The target is a VOC family protein from Aurantimonadaceae.

Target sequence: MAPQIEGVLETCLYVDDLMAATDFYRNVLGLKPIFSESRMAVYELGPASVLILFVKGATLEPVETPGGTIPPHDAGGAIHVAFAVAEESLPKWRARFDQFAITVASEVTWKQGGTSLYLHDPSGNLVELATPGLWPNYPRRLR

Starting nanobody, numbered sequentially like the target: DVQLVESGGGLVQPGGSLRLSCAASESISGISNLAWYRQGPGEQRELVAVIIFDVFTAYADSVKGRFTISRDNAKNMVYLLMSNLRPEDTAVYYCNRRRNAPWGQGTQVTVSS

This is the structural model for those sequences.
Amino acid sequence: MAPQIEGVLETCLYVDDLMAATDFYRNVLGLKPIFSESRMAVYELGPASVLILFVKGATLEPVETPGGTIPPHDAGGAIHVAFAVAEESLPKWRARFDQFAITVASEVTWKQGGTSLYLHDPSGNLVELATPGLWPNYPRRLR
Amino acid sequence: DVQLVESGGGLVQPGGSLRLSCAASESISGISNLAWYRQGPGEQRELVAVIIFDVFTAYADSVKGRFTISRDNAKNMVYLLMSNLRPEDTAVYYCNRRRNAPWGQGTQVTVSS
């Protein structure tokens, strides 16, 4: 039997300019910083989950530690990430994006329930805010 | 590759302290990882400390609790603070980005009474 995976601990995005990305993820989206330095930033996404922003090119070489080697990693092009948001928060999110002049590239209302707002971060990654209903394990909150 | 020059070695008694310095020929602000290695007499080069993204550090068990790696990006410097030194810490110490990057000449640390 395979052992159990308990969840997604780290979601990683690769960005062109960390200052610009910080303006988007920290200031516009309101993510809570855990740690930030010039090449990498970490934000809380909830219990036992973090978003990590890496500057593109900062992780192309293996990192040797006394306990072992961390293999290289990187990504190019547009990466997609979705953040869960409350259905009742959508009007506040639309107003916030207007305030910060953030273009909502697309909005989708799903047949099974839920609404998605699609944005681009400063590096061209596709960022989605999704309300409950889209997935069977992400049901709408009734009442 | 960036040129790294080690200094600060010397003769020290057991229990003593030394701070090694590593001067970079160009900005290290864009270098994610920097490390200290050592090579004792007749031994292979051993990684003893690494600093990753300016703050995450890891140490070999043989030096944990006694050595501290740090970096100062404004001064283009990497440091290794060694305390409670033992004869087995006797080695030539090197700083580098990774094993297959060019090596400097190193700095000799000798711990003897």

Every structure and every effect on binding described here is a computer prediction, not a measurement.

What does V55I do? The binder's Val55, in CDR2, packs against the target's Phe35.

Result: Predicted binding is about the same, and the starting design remains the incumbent. Isoleucine covers the same ring, while the binder's Phe56 loses touch with it. The extra carbon seems to add little.

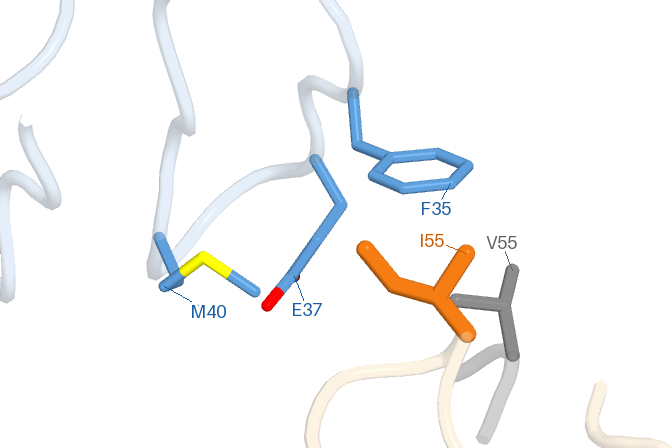
V55I near target Phe35, Glu37 and Met40, with the old side chain gray, the new one orange and target residues blue. Each close-up shows one of several predicted models, with close polar atoms joined by dashes; the description keeps to bonds found in a majority of the models.

How does G30S fare, in CDR1? The binder's Gly30 only grazes the target's Arg39.

Result: The variant ranks level with the incumbent and is not kept. Serine also just brushes Arg39, so its hydroxyl apparently finds no useful partner.

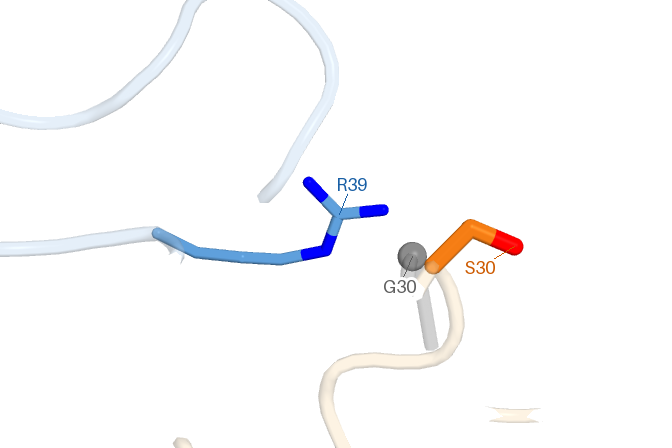
G30S beside target Arg39.

What happens with D54Y? The binder's Asp54, in CDR2, forms a salt bridge with the target's Arg39 but lies near the like-charged Glu37.

Result: This variant is expected to be a stronger binder and becomes the incumbent. Tyrosine packs against target Glu37, Arg39 and Met40, and hydrogen-bonds to Ser38 and the Arg39 backbone. The backbones of binder Ser29 and Gly30 now bond to target Ser38, although earlier bonds to target Arg39, Ala58 and Glu64 disappear. Broader packing and relief of charge repulsion probably outweigh the lost salt bridge.

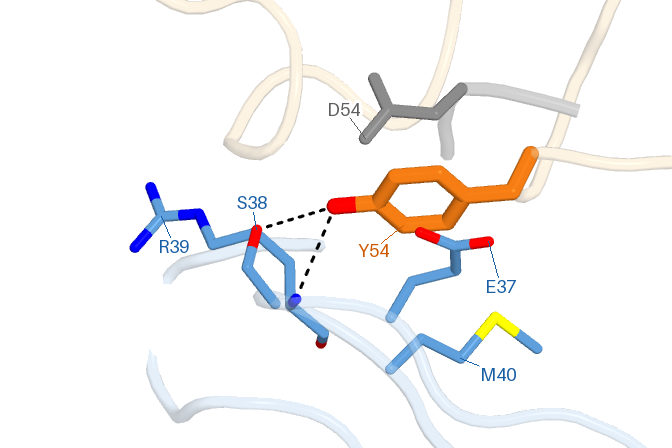
D54Y among target Glu37, Ser38, Arg39 and Met40.

Does R98S change anything? The binder's Arg98, in CDR3, paired with the target's Glu61 at the start but has no stable contact in the incumbent.

Result: Predicted affinity hardly moves, and arginine stays. Serine makes no lasting contact either, suggesting that this position contributes little in the present pose.

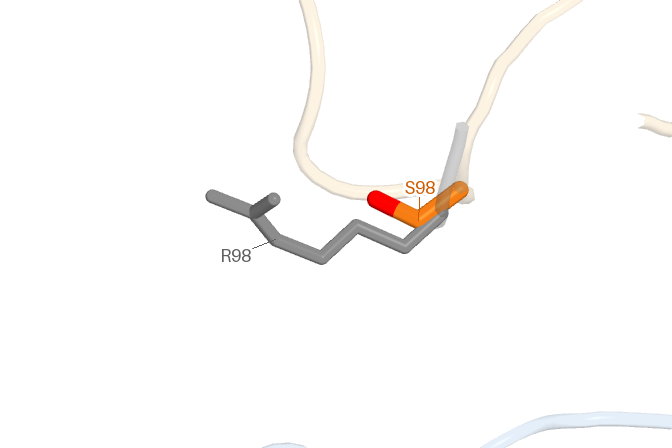
R98S, with no target residue near enough to draw.

What about N33V? The binder's Asn33, in CDR1, rests against the target's Val63.

Result: The variant ranks worse and is dropped. Valine still meets Val63, but binder Gly30 loses its bond to target Ser38, and binder Tyr54 its bond to the target's Arg39 backbone. Pairing two hydrophobic side chains sounds attractive, yet the branched valine may shift the neighboring loops.

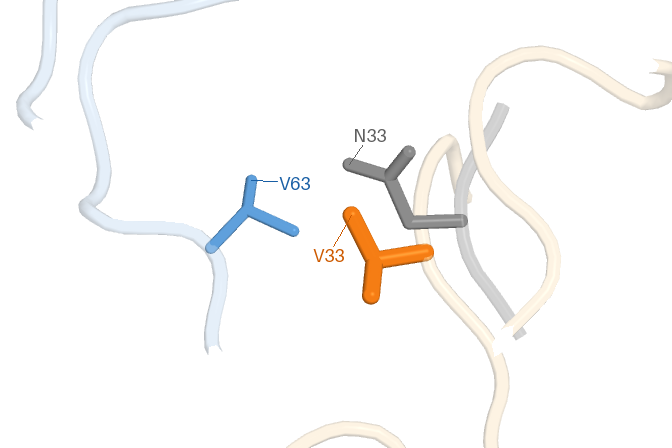
N33V next to target Val63.

What follows from adding a hydroxyl with F53Y? The binder's Phe53, in CDR2, lies against the target's Met40, Phe54 and Ile70.

Result: Predicted binding is weaker, so phenylalanine stays. Tyrosine trades target Ile70 for Thr59 and Val63 and hydrogen-bonds to target His73. Meanwhile, binder Gly30 and Tyr54 both lose their bonds to target Ser38. Accommodating the hydroxyl in this greasy patch may cost more than its new bond returns.

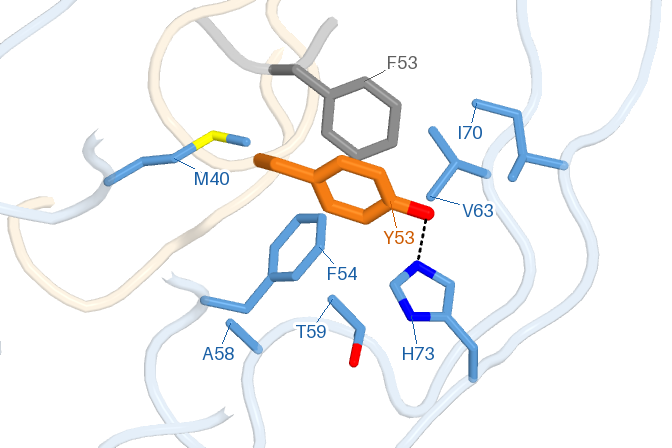
F53Y with target Met40, Phe54, Thr59, Val63, Ile70 and His73.

How does G30D play out? The binder's Gly30 now bonds to the target's Ser38 through its backbone.

Result: Predicted affinity is higher, and the variant takes over as incumbent. Aspartate keeps the backbone bond, adds a side-chain bond to Ser38 and packs against target Arg39. A carboxylate is a good hydrogen-bond acceptor, and the nearby positive charge may help, although no salt bridge appears.

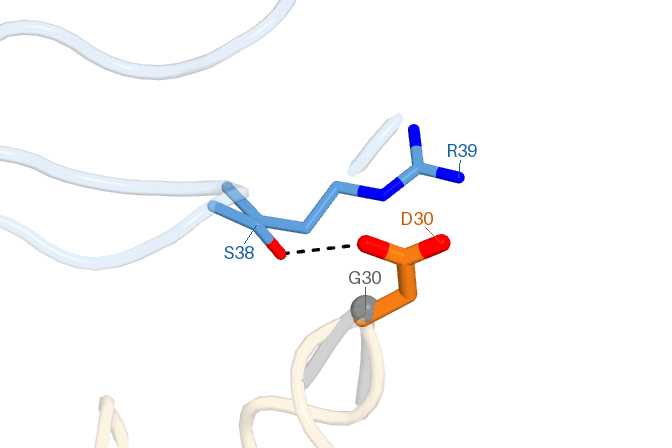
G30D beside target Ser38 and Arg39.

What would Y54R do? The binder's Tyr54 packs against the target's Glu37, Arg39 and Met40, with hydrogen bonds to Ser38 and the Arg39 backbone.

Result: By the model, this variant is far less likely to bind, and it is discarded. It cannot be placed reliably on the target, so there are no contacts to interpret. Arginine could in principle pair with Glu37, but it would also face Arg39 and give up the ring.

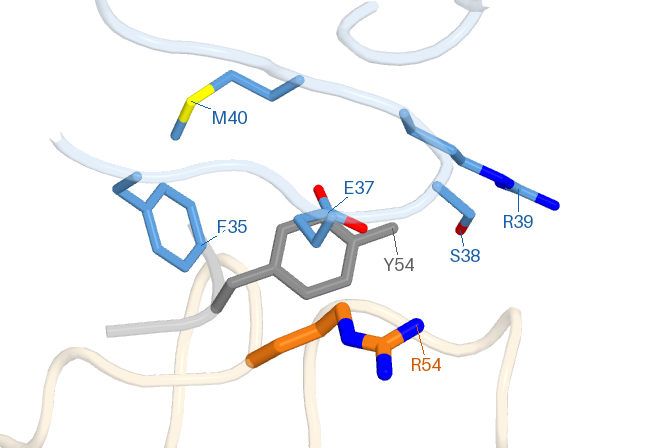
Y54R near target Phe35, Glu37, Ser38, Arg39 and Met40.

And N33Y? It puts an aromatic ring where the binder's Asn33 touches the target's Val63.

Result: The variant ranks far worse and is set aside. No trustworthy binding arrangement emerges. Tyrosine may be too bulky here, though that is only a guess.

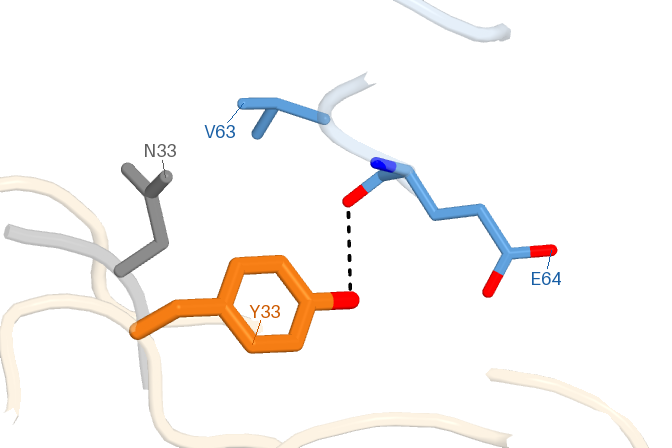
N33Y near target Val63 and Glu64.

How does N33H compare? A smaller, polar ring replaces the binder's Asn33 against the target's Val63.

Result: Predicted affinity is much lower than the incumbent's, so asparagine remains. Histidine still touches Val63, but binder Asp30 loses both bonds to target Ser38, and contacts gained elsewhere evidently do not compensate. Taken with valine and tyrosine, this suggests that the position needs asparagine's compact, polar shape to keep CDR1 seated.

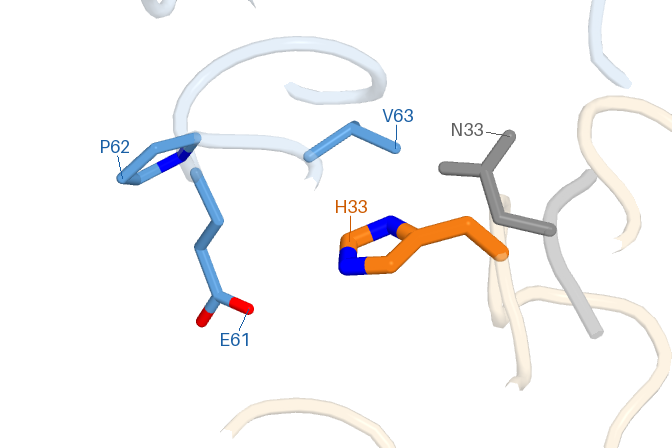
N33H with target Glu61, Pro62 and Val63.

What does Y54H bring? The binder's Tyr54 spans the target's stretch from Glu37 to Met40, both packing and hydrogen-bonding.

Result: The variant is expected to be a much weaker binder and is not adopted. Histidine touches only target Glu37 and makes neither of tyrosine's hydrogen bonds. The binder also loses the bond from its Asp30 backbone to target Ser38, and that from its framework Asn73 to target Glu37. The shorter ring probably cannot reach across the site.

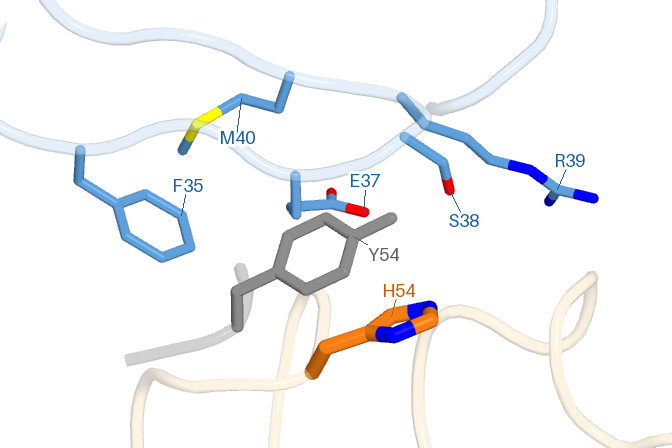
Y54H near target Phe35, Glu37, Ser38, Arg39 and Met40.

What comes of S29G? The binder's Ser29, in CDR1, uses its backbone to hydrogen-bond to the target's Ser38.

Result: Predicted binding is essentially unchanged, and the incumbent stands. Glycine keeps the bond, which needs no side chain. Binder Asp30 stops packing against target Arg39, at no apparent cost.

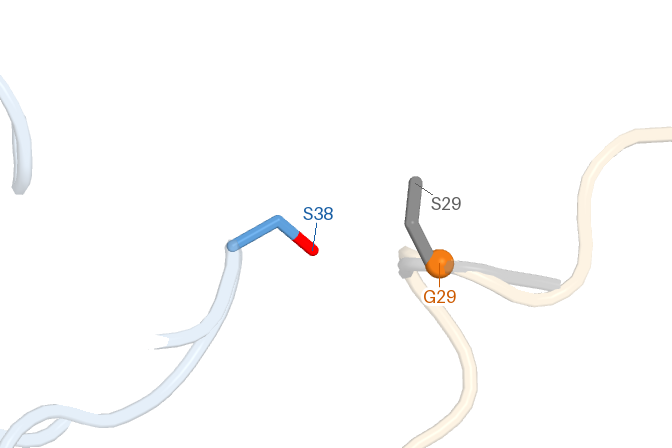
S29G beside target Ser38.

Is S29A any different? It removes just the hydroxyl from the binder's Ser29, whose backbone holds the target's Ser38.

Result: Alanine ranks about the same, so serine is retained. The backbone bond survives again, implying that the position of the main chain matters more here than the hydroxyl.

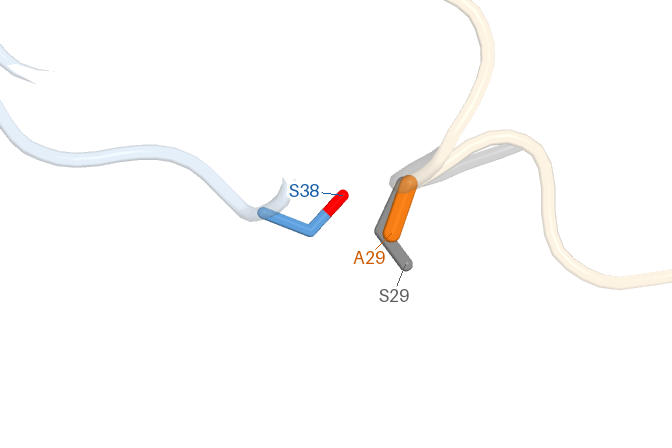
S29A beside target Ser38.

Where does I52M lead? The binder's Ile52, in CDR2, packs against the target's Val63.

Result: There is no clear change in predicted affinity, and the substitution is not carried forward. The longer methionine reaches target Thr65 as well as Val63, and binder Tyr37 regains a bond to target Glu64. However, binder Val50 leaves target Pro66, and binder Tyr54 loses its bond to target Ser38. These gains and losses may cancel.

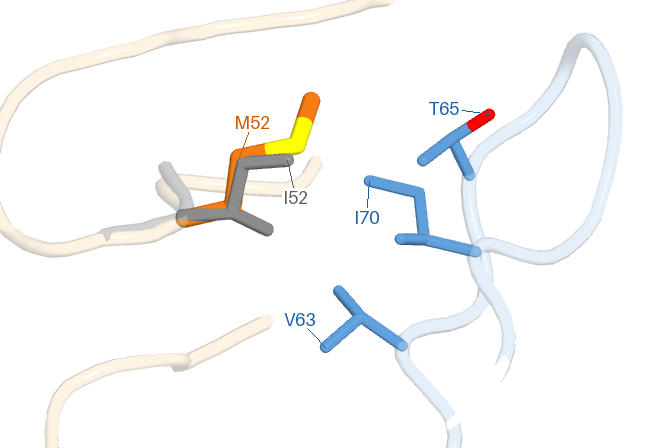
I52M with target Val63, Thr65 and Ile70.

What is the effect of Y54W? A larger ring system replaces the binder's Tyr54, which packs on the target's Glu37, Arg39 and Met40 and hydrogen-bonds along that stretch.

Result: The model finds the variant less likely to bind, and tyrosine stays. Tryptophan packs on the same residues, but the hydrogen bonds to target Ser38 and the Arg39 backbone are gone. Aromatic surface alone therefore seems insufficient.

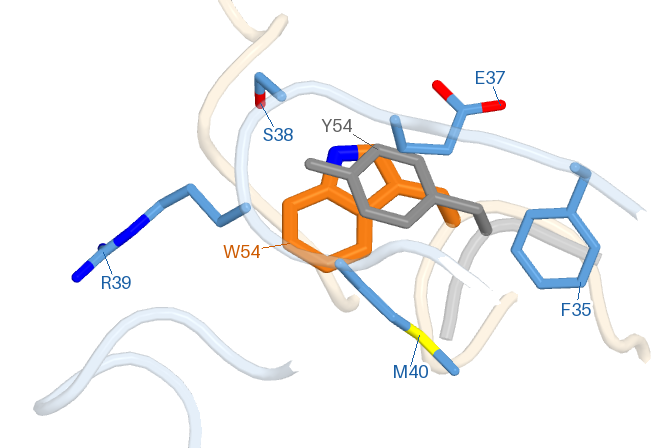
Y54W near target Phe35, Glu37, Ser38, Arg39 and Met40.

And Y54G? This removes the side chain with which the binder's Tyr54 engages the target from Glu37 to Met40.

Result: Predicted binding is weaker, and the incumbent holds. Glycine makes no persistent contact, and binder Asp30 loses its backbone bond to target Ser38 and its packing on Arg39. Among the residues tried here, only tyrosine combines broad packing with those hydrogen bonds, which likely explains its advantage. The contacts do not explain why glycine costs less than histidine.

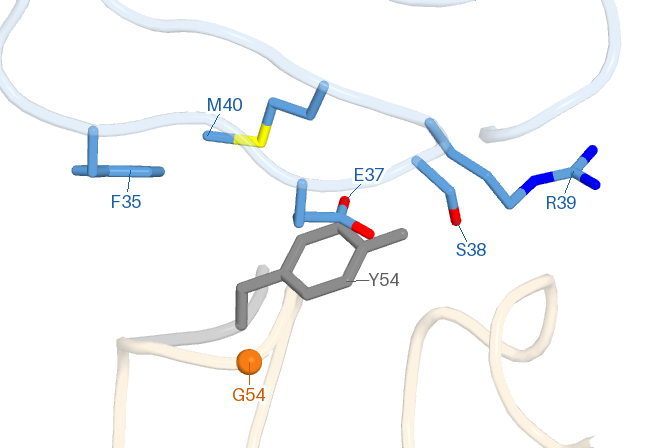
Y54G near target Phe35, Glu37, Ser38, Arg39 and Met40.

What does S32L do? The binder's Ser32, in CDR1, makes only glancing contact with the target's Arg39.

Result: The variant ranks better and becomes the incumbent. Leucine packs against the target's Arg39 and Phe54. It probably fills space that serine left open, burying nonpolar surface against the aromatic ring and the arginine's hydrocarbon stem.

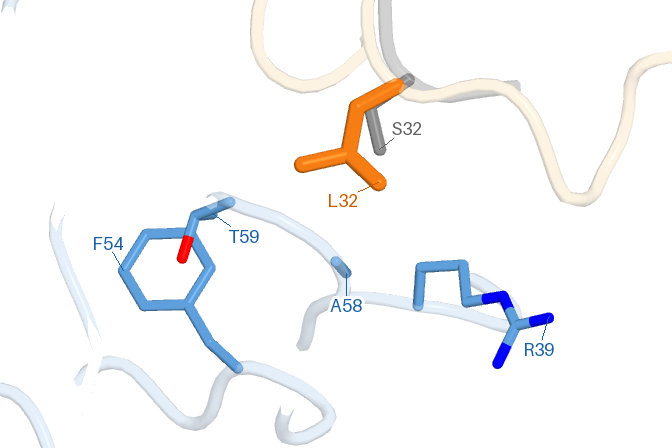
S32L with target Arg39, Phe54, Ala58 and Thr59.

The best design overall therefore carries G30D+S32L+D54Y. It ranks far better than the start, with moderate confidence in its predicted interface.

Final sequence: DVQLVESGGGLVQPGGSLRLSCAASESISDILNLAWYRQGPGEQRELVAVIIFYVFTAYADSVKGRFTISRDNAKNMVYLLMSNLRPEDTAVYYCNRRRNAPWGQGTQVTVSS

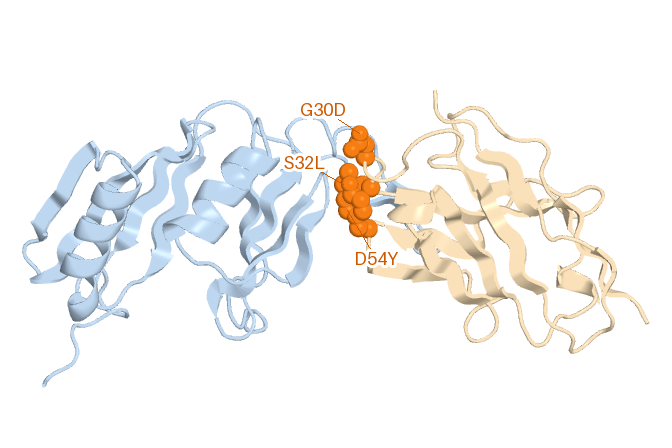
The final complex, with the target pale blue, the binder pale orange and the side chains changed from the start as orange spheres.

So what does this target want from a binder? The predictions favor close engagement of its stretch from Glu37 to Met40. Tyrosine at binder position 54 supplies packing and hydrogen bonds together, aspartate at 30 bonds to target Ser38, and leucine at 32 covers target Arg39 and Phe54. Binder Phe53 presents a plain hydrophobic ring to target Met40 and Phe54, while the compact Asn33 sits against target Val63.

Around this core, binder Leu47, Val50 and Ile52 pack along the target from Val63 to Pro66. Binder Arg99 pairs with target Glu64, and binder Asn73 bonds to target Glu37. Of these, only position 52 was varied, and it accepts methionine. The substitutions tried at binder positions 29, 55 and 98 also make little predicted difference.

The predictions argue against branched or ring-bearing residues at binder position 33, a hydroxyl on the ring at 53, and any of the tested alternatives to tyrosine at 54. They also suggest caution when a new contact comes at the expense of the hydrogen bonds to target Ser38, since these are often lost in the variants that rank worse.